Biochemist: The target is an archaeal PRC-barrel domain-containing protein: MEIRELLDKPVYTLEGDYVGRVIDLVMSGLSISKIIVSYENPHLVPLDINEDKKPLGIPYSWIYGIGDAVILAVFPKFGRES

The starting nanobody, numbered sequentially along its chain: QVQLQESGGGLVQPGGSLRLSCAASGSISRGNVMGWYRQVPGKERELVATISSPSNTQFADSARGRFTISRGNAKNTVYLQMNNLKPEDTAVYYCWSYDLASYEDDTWGQGTQVTVSS

This is the structural model for those sequences.
Amino acid sequence: MEIRELLDKPVYTLEGDYVGRVIDLVMSGLSISKIIVSYENPHLVPLDINEDKKPLGIPYSWIYGIGDAVILAVFPKFGRES
Amino acid sequence: QVQLQESGGGLVQPGGSLRLSCAASGSISRGNVMGWYRQVPGKERELVATISSPSNTQFADSARGRFTISRGNAKNTVYLQMNNLKPEDTAVYYCWSYDLASYEDDTWGQGTQVTVSS
Repeated sequence: MEIRELLDKPVYTLEGDYVGRVIDLVMSGLSISKIIVSYENPHLVPLDINEDKKPLGIPYSWIYGIGDAVILAVFPKFGRES
Repeated sequence: QVQLQESGGGLVQPGGSLRLSCAASGSISRGNVMGWYRQVPGKERELVATISSPSNTQFADSARGRFTISRGNAKNTVYLQMNNLKPEDTAVYYCWSYDLASYEDDTWGQGTQVTVSS
């Protein structure tokens, strides 16, 4: 799969929560280290954590699978303790 | 700049327990995520557990139910309590730190060996 094929894919958690869309990639050498995902869901990442509404840097190792969408195996929760 | 130092690794029999510690120096932002990865020789590092602000936790499937992750108050210290250890848990365990809005490389500790063998 070419690196450019990741761009514009929607990103979901395994629980089905929409995170955003892939807008860029961060490389470490020849490998992808992070995907850069648009900040579209303040219910997952509250505004007081990301006041400037910056895109999210998500480690590539958190990806469970890639198809028509990127599915994350893990995504951290913020706010009240669970 | 955050710096990470792990401790607590070692040799343990199947069914045993170990507690790993990671001391972070520097400021921790509200968007910071810390946690643990592990690496078996010849394989990629895999996520084990994360902890985010204030103390929300997430676990990979292989760790869920057997491991817990917690945060110490005084030193920005993160603990990984590993119970009911199996030979498959044998790996180098790395403490790791990540900032949600940072696009630079993550911060990694030097690693601590955990070996589960009779």

Structural biologist: All structures here are computed, and every change in binding reflects how a prediction model scores the interface, with nothing measured.

Biochemist: What does Ser53→Asp/Tyr103→Val do to the nanobody?

Structural biologist: It is predicted to be harmless, but no better, so the start remains our baseline. Position 53 in CDR2 bonds to target Gly79 through its backbone, which aspartate also supplies. In CDR3, Val103 keeps tyrosine's contact with target Ile36 but loses Pro55.

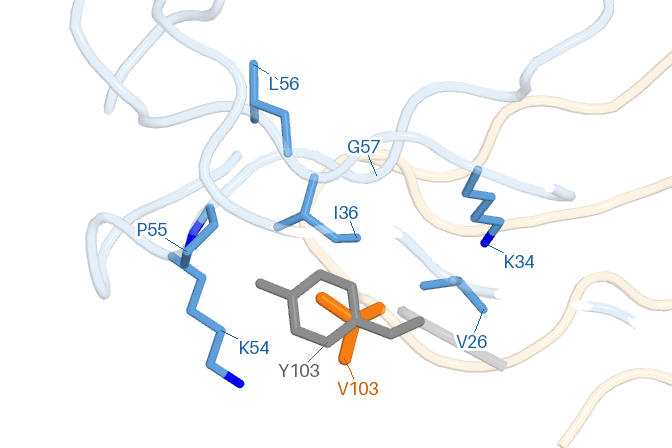
Tyr103→Val near target Ile36 and Pro55, with the old side chain gray, the new one orange and target residues blue. Throughout, dashed lines are the polar contacts of just the one model drawn; the discussion ignores those that don't recur across predictions.

Biochemist: And Phe59→Leu, in CDR2?

Structural biologist: The score is essentially unchanged, and the baseline stays. Neither side chain touches the target consistently.

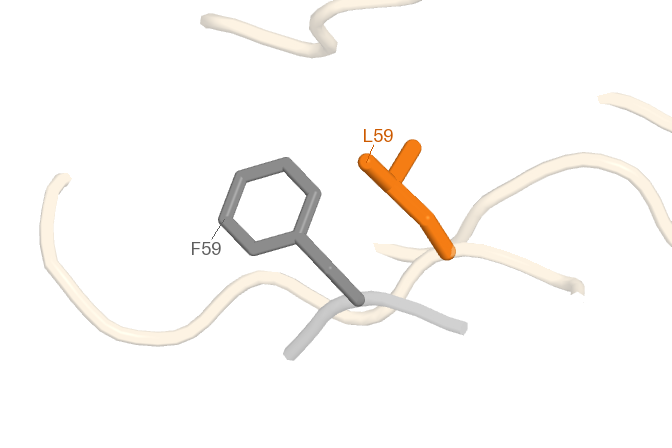
Phe59→Leu, with no target residue close enough to show.

Biochemist: What about Val33→Ser, in CDR1?

Structural biologist: That is expected to hurt. Valine rests against target Pro76 and Phe78, and a small polar serine probably covers those nonpolar rings poorly. The model cannot place this candidate reliably, so that is only an inference.

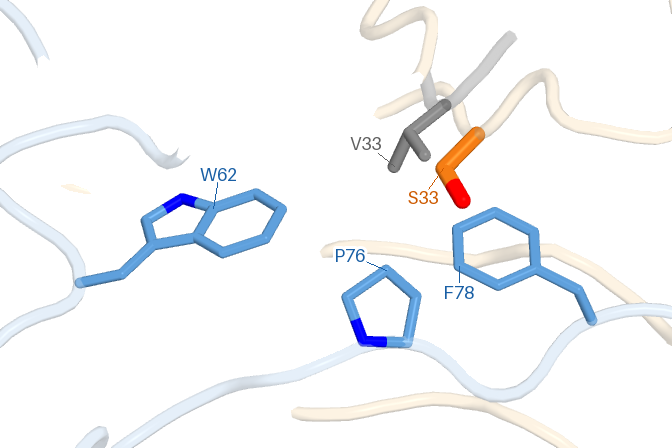
Val33→Ser near target Trp62, Pro76 and Phe78.

Biochemist: How does Gly31→Met fare in the same loop?

Structural biologist: The calculation favors it, and it becomes the baseline. Glycine only grazes target Ile49 and Phe78, whereas methionine lies against Ile49 and Asn50. Its flexible, hydrophobic side chain seems to fill space that glycine leaves empty.

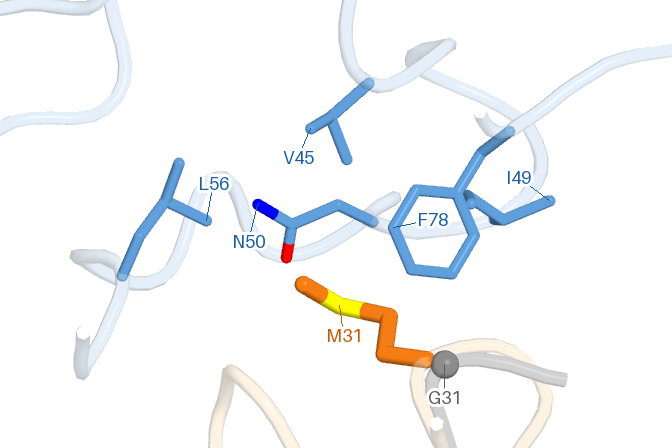
Gly31→Met near target Val45, Ile49 and Asn50.

Biochemist: What happens with Asp106→Glu, in CDR3?

Structural biologist: It is computed to be favorable and joins the baseline. The longer acid trades a salt bridge with target Lys34 for contact with Pro59. Meanwhile binder Met31, Gln58 and Leu100 reach target Val45, Pro76 and Phe75, respectively, so the benefit may come from how the whole interface settles.

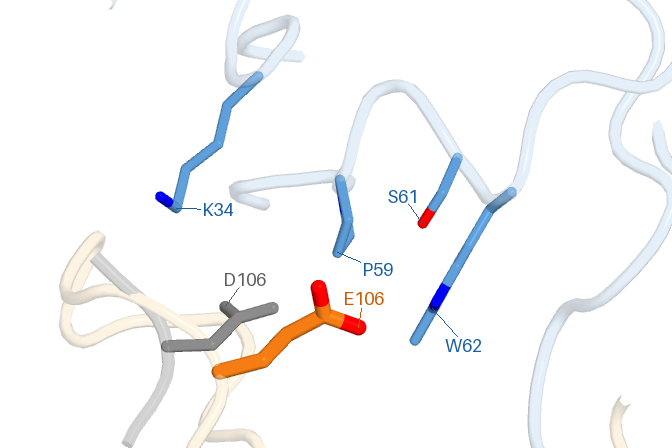
Asp106→Glu near target Lys34 and Pro59.

Biochemist: And Ser52→Ile, in CDR2?

Structural biologist: That is predicted to be very harmful. Serine touches target Phe78 and hydrogen-bonds to the Lys77 backbone. Isoleucine adds contact with Pro76 but has no hydroxyl for that bond, and binder residues 53 and 54 lose target Gly79. Its bulk may push the loop away.

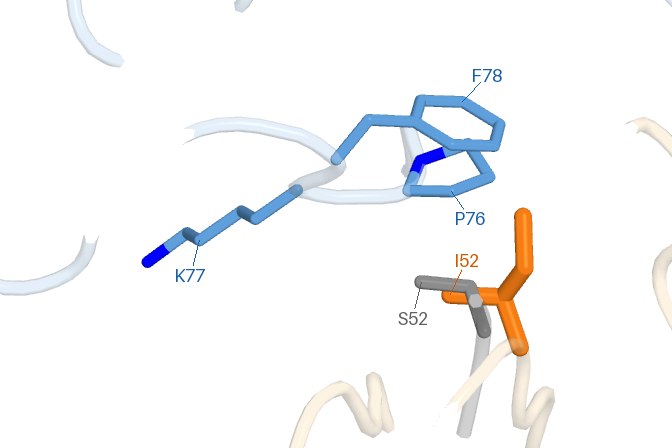
Ser52→Ile near target Pro76, Lys77 and Phe78.

Biochemist: What does Leu100→Trp do in CDR3?

Structural biologist: The calculation strongly disfavors it. Leucine nestles against target Phe75 and Phe78 while its backbone pairs with Gly57. Tryptophan may be too large for that spot, though its binding arrangement is too uncertain to tell.

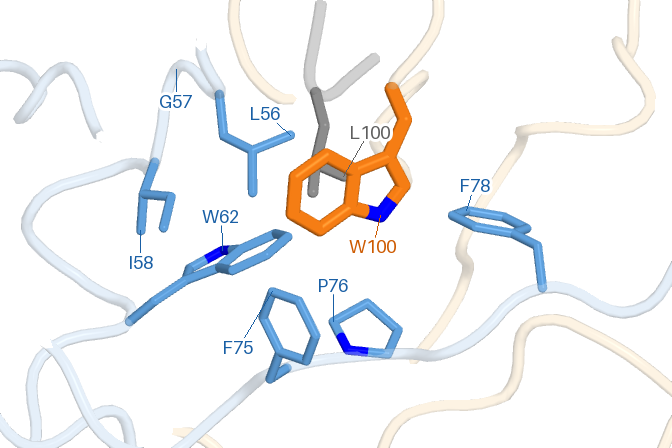
Leu100→Trp near target Gly57, Phe75 and Phe78.

Biochemist: What if we take Met31→Gly, keeping Glu106?

Structural biologist: It is far inferior by the score. Methionine's contacts with target Val45, Ile49 and Asn50 shrink to a brush with Ile49 and Phe78, supporting the idea that this patch needs filling.

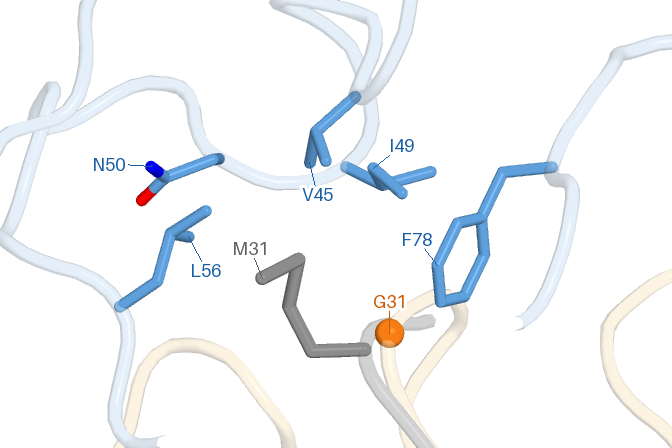
Met31→Gly near target Val45, Ile49 and Asn50.

Biochemist: How about Tyr98→Thr/Tyr103→Asp, both in CDR3?

Structural biologist: The pair is computed to be unfavorable. Thr98 keeps target Pro59 and Trp62 and hydrogen-bonds to Lys34, but loses the bond to the Gly57 backbone. Asp103 gives up tyrosine's packing along target Ile36, Pro55 and Gly57 and its bond to Pro55. New polar contacts apparently cannot replace the rings, though neither substitution can be blamed alone.

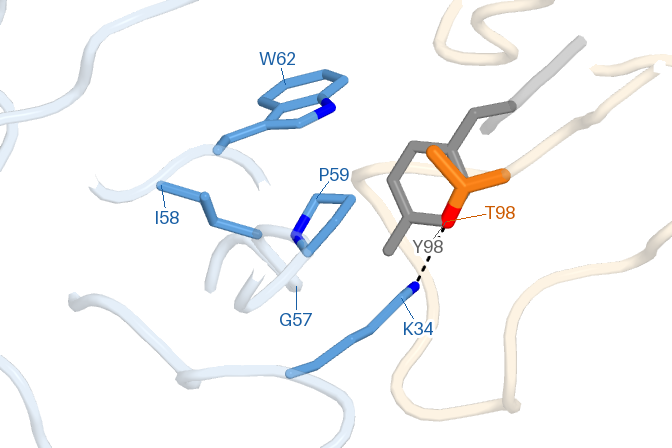
Tyr98→Thr near target Lys34, Gly57, Pro59 and Trp62.

Biochemist: And Leu100→Tyr?

Structural biologist: It is expected to hurt. Tyrosine adds target Val45 and Leu56 and bonds to the Pro76 backbone, but the backbone pairing with Gly57 disappears. The nanobody shifts, and its Arg30 and Met31 lose target Ile49. Fitting the ring seems to cost good contacts elsewhere.

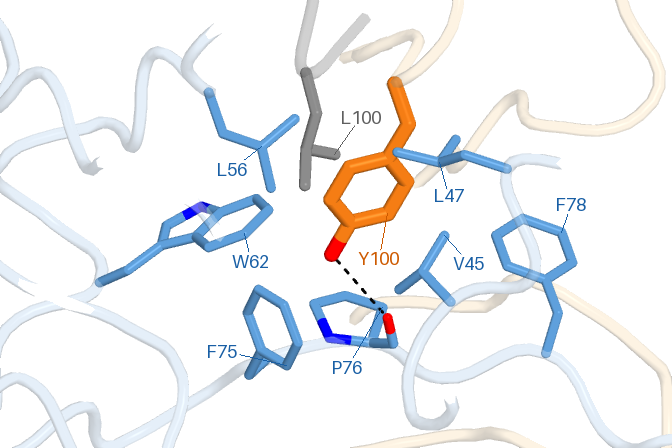
Leu100→Tyr near target Val45, Leu56, Phe75 and Phe78.

Biochemist: What comes of Thr50→Tyr, in CDR2?

Structural biologist: The calculation finds it neutral, so we keep threonine, which has no lasting contact here. Tyrosine reaches target Val74, Phe75 and Pro76 and bonds to the Phe75 backbone. However, binder Val33 loses target Phe78 and binder Leu47 loses target Val74, so gains and losses may cancel.

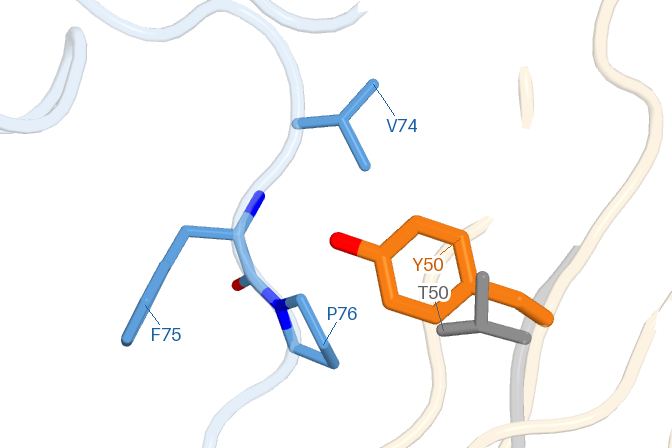
Thr50→Tyr near target Val74, Phe75 and Pro76.

Biochemist: What about Met31→Trp?

Structural biologist: That is predicted to be very harmful. Tryptophan holds none of methionine's contacts, and neighboring Arg30 loses target Ile49 and its bond to the Asp48 backbone. The patch seems to suit a slender, flexible side chain better than a broad, rigid one.

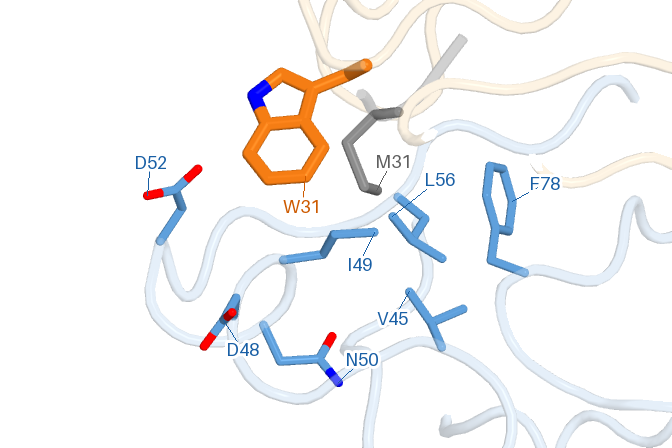
Met31→Trp near target Val45, Asp48, Ile49 and Asn50.

Biochemist: And Arg30→Pro/Ser52→Tyr?

Structural biologist: Together they are strongly disfavored by the calculation. In CDR1, proline loses arginine's salt bridge and backbone hydrogen bond with target Asp48. Tyr52 still touches target Phe78 but lacks serine's bond to Lys77. Either loss could matter, and this candidate cannot separate them.

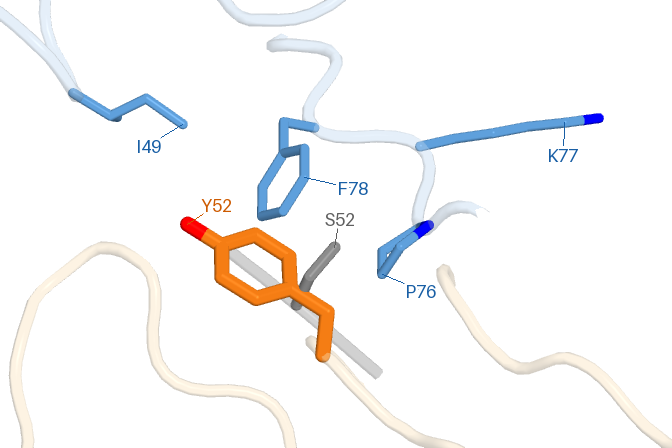
Ser52→Tyr near target Pro76, Lys77 and Phe78.

Biochemist: How does Met31→Gly/Gln58→Gly compare?

Structural biologist: It is inferior by the score. Position 31 again gives up its packing, while Gly58 in CDR2 loses glutamine's bonds to the target backbone at Phe75 and Lys77. The penalty is milder than for Met31→Gly alone, which the contacts do not clearly explain.

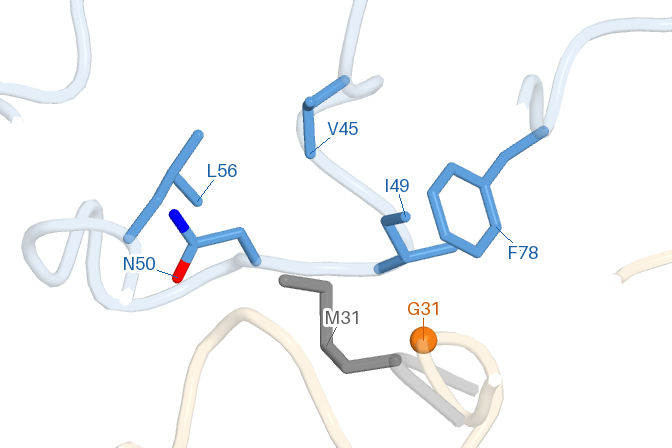
Met31→Gly near target Val45, Ile49 and Asn50.

Biochemist: What about Pro54→Val/Gln58→Asp, both in CDR2?

Structural biologist: The pair is expected to help greatly and becomes the baseline. Proline touches target Gly79, whereas Val54 sits against Phe78 and Arg80. Asp58 keeps the bond to the target's Phe75 backbone and moves its packing from Pro76 and Lys77 to Val74 and Phe75, despite a like charge nearby at Glu15. Better seating along this target loop may explain the gain, but neither substitution is tested alone.

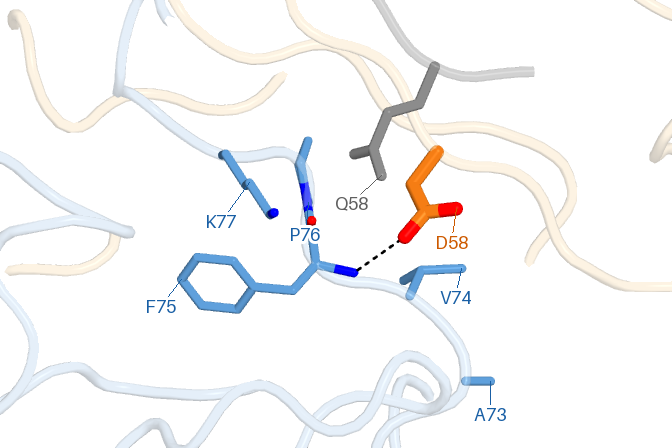
Gln58→Asp near target Val74, Phe75, Pro76 and Lys77.

Biochemist: How does Ser52→Ile behave on this baseline?

Structural biologist: It is again computed to be highly unfavorable. Serine now touches both target Pro76 and Phe78, so isoleucine gains no partner and still forfeits the bond to Lys77.

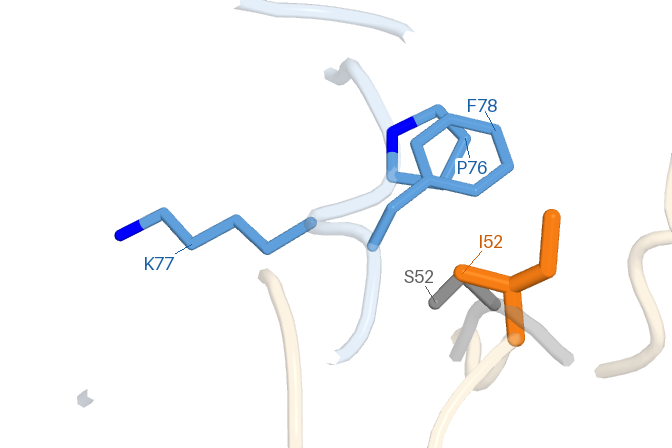
Ser52→Ile near target Pro76, Lys77 and Phe78.

Biochemist: And Ile51→Thr/Leu100→Ile?

Structural biologist: This candidate is far inferior by the score. Position 51 in CDR2 only skims target Pro76 either way, and Ile100 keeps leucine's contacts with target Gly57, Trp62 and Phe78 while adding Ile58. Elsewhere, binder Arg30 loses its salt bridge to target Glu51, but the contacts do not readily explain so large a drop.

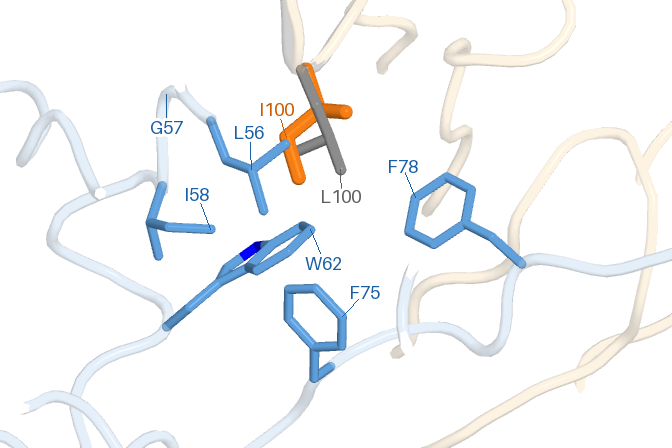
Leu100→Ile near target Gly57, Ile58, Trp62 and Phe78.

Biochemist: What does Met31→Gly do alongside Val54 and Asp58?

Structural biologist: It is expected to hurt badly. The packing against target Val45, Ile49 and Asn50 is lost again, and the altered CDR2 apparently cannot compensate.

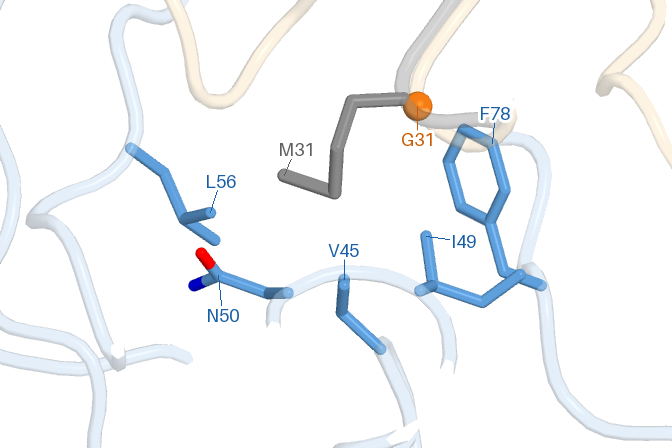
Met31→Gly near target Val45, Ile49 and Asn50.

Biochemist: Which design is best overall?

Structural biologist: The one carrying Gly31→Met/Pro54→Val/Gln58→Asp/Asp106→Glu. It is far superior to the start by the score, with a confidently modelled interface: QVQLQESGGGLVQPGGSLRLSCAASGSISRMNVMGWYRQVPGKERELVATISSVSNTDFADSARGRFTISRGNAKNTVYLQMNNLKPEDTAVYYCWSYDLASYEDETWGQGTQVTVSS

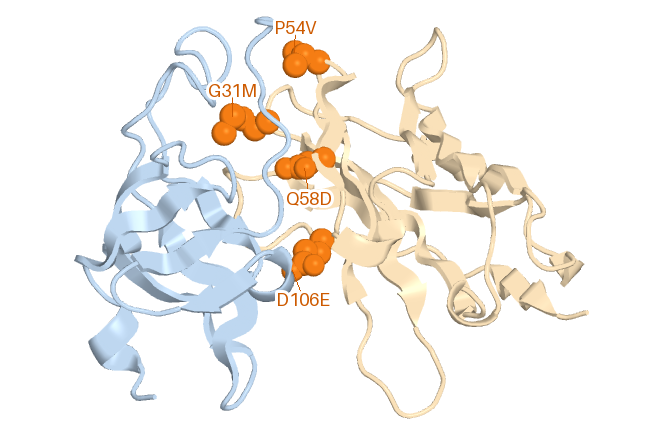
The final complex, with the target pale blue, the binder pale orange and side chains that differ from the start as orange spheres.

Biochemist: So what does this target want from a binder?

Structural biologist: The predictions favor modest hydrophobic side chains: Met31 against target Val45, Ile49 and Asn50, and Val33 and Leu100 against target Trp62 and Phe78. They also favor a small hydrogen-bonding serine at 52 for the target's Lys77 backbone, with Val54 and Asp58 as a pair along the same loop. Binder Tyr98 covers the target around Gly57 and Pro59, while Tyr103 looks more replaceable. At the edges, binder Arg30 pairs with target Glu51, and binder Glu106 forms a salt bridge with target Lys34 in this model.

The predictions argue against glycine or tryptophan at 31, serine at 33, bulk at 52, aromatic rings at 100 and removing both CDR3 tyrosines together. Extra contact offers little when it displaces the backbone hydrogen bonds and packing already in place.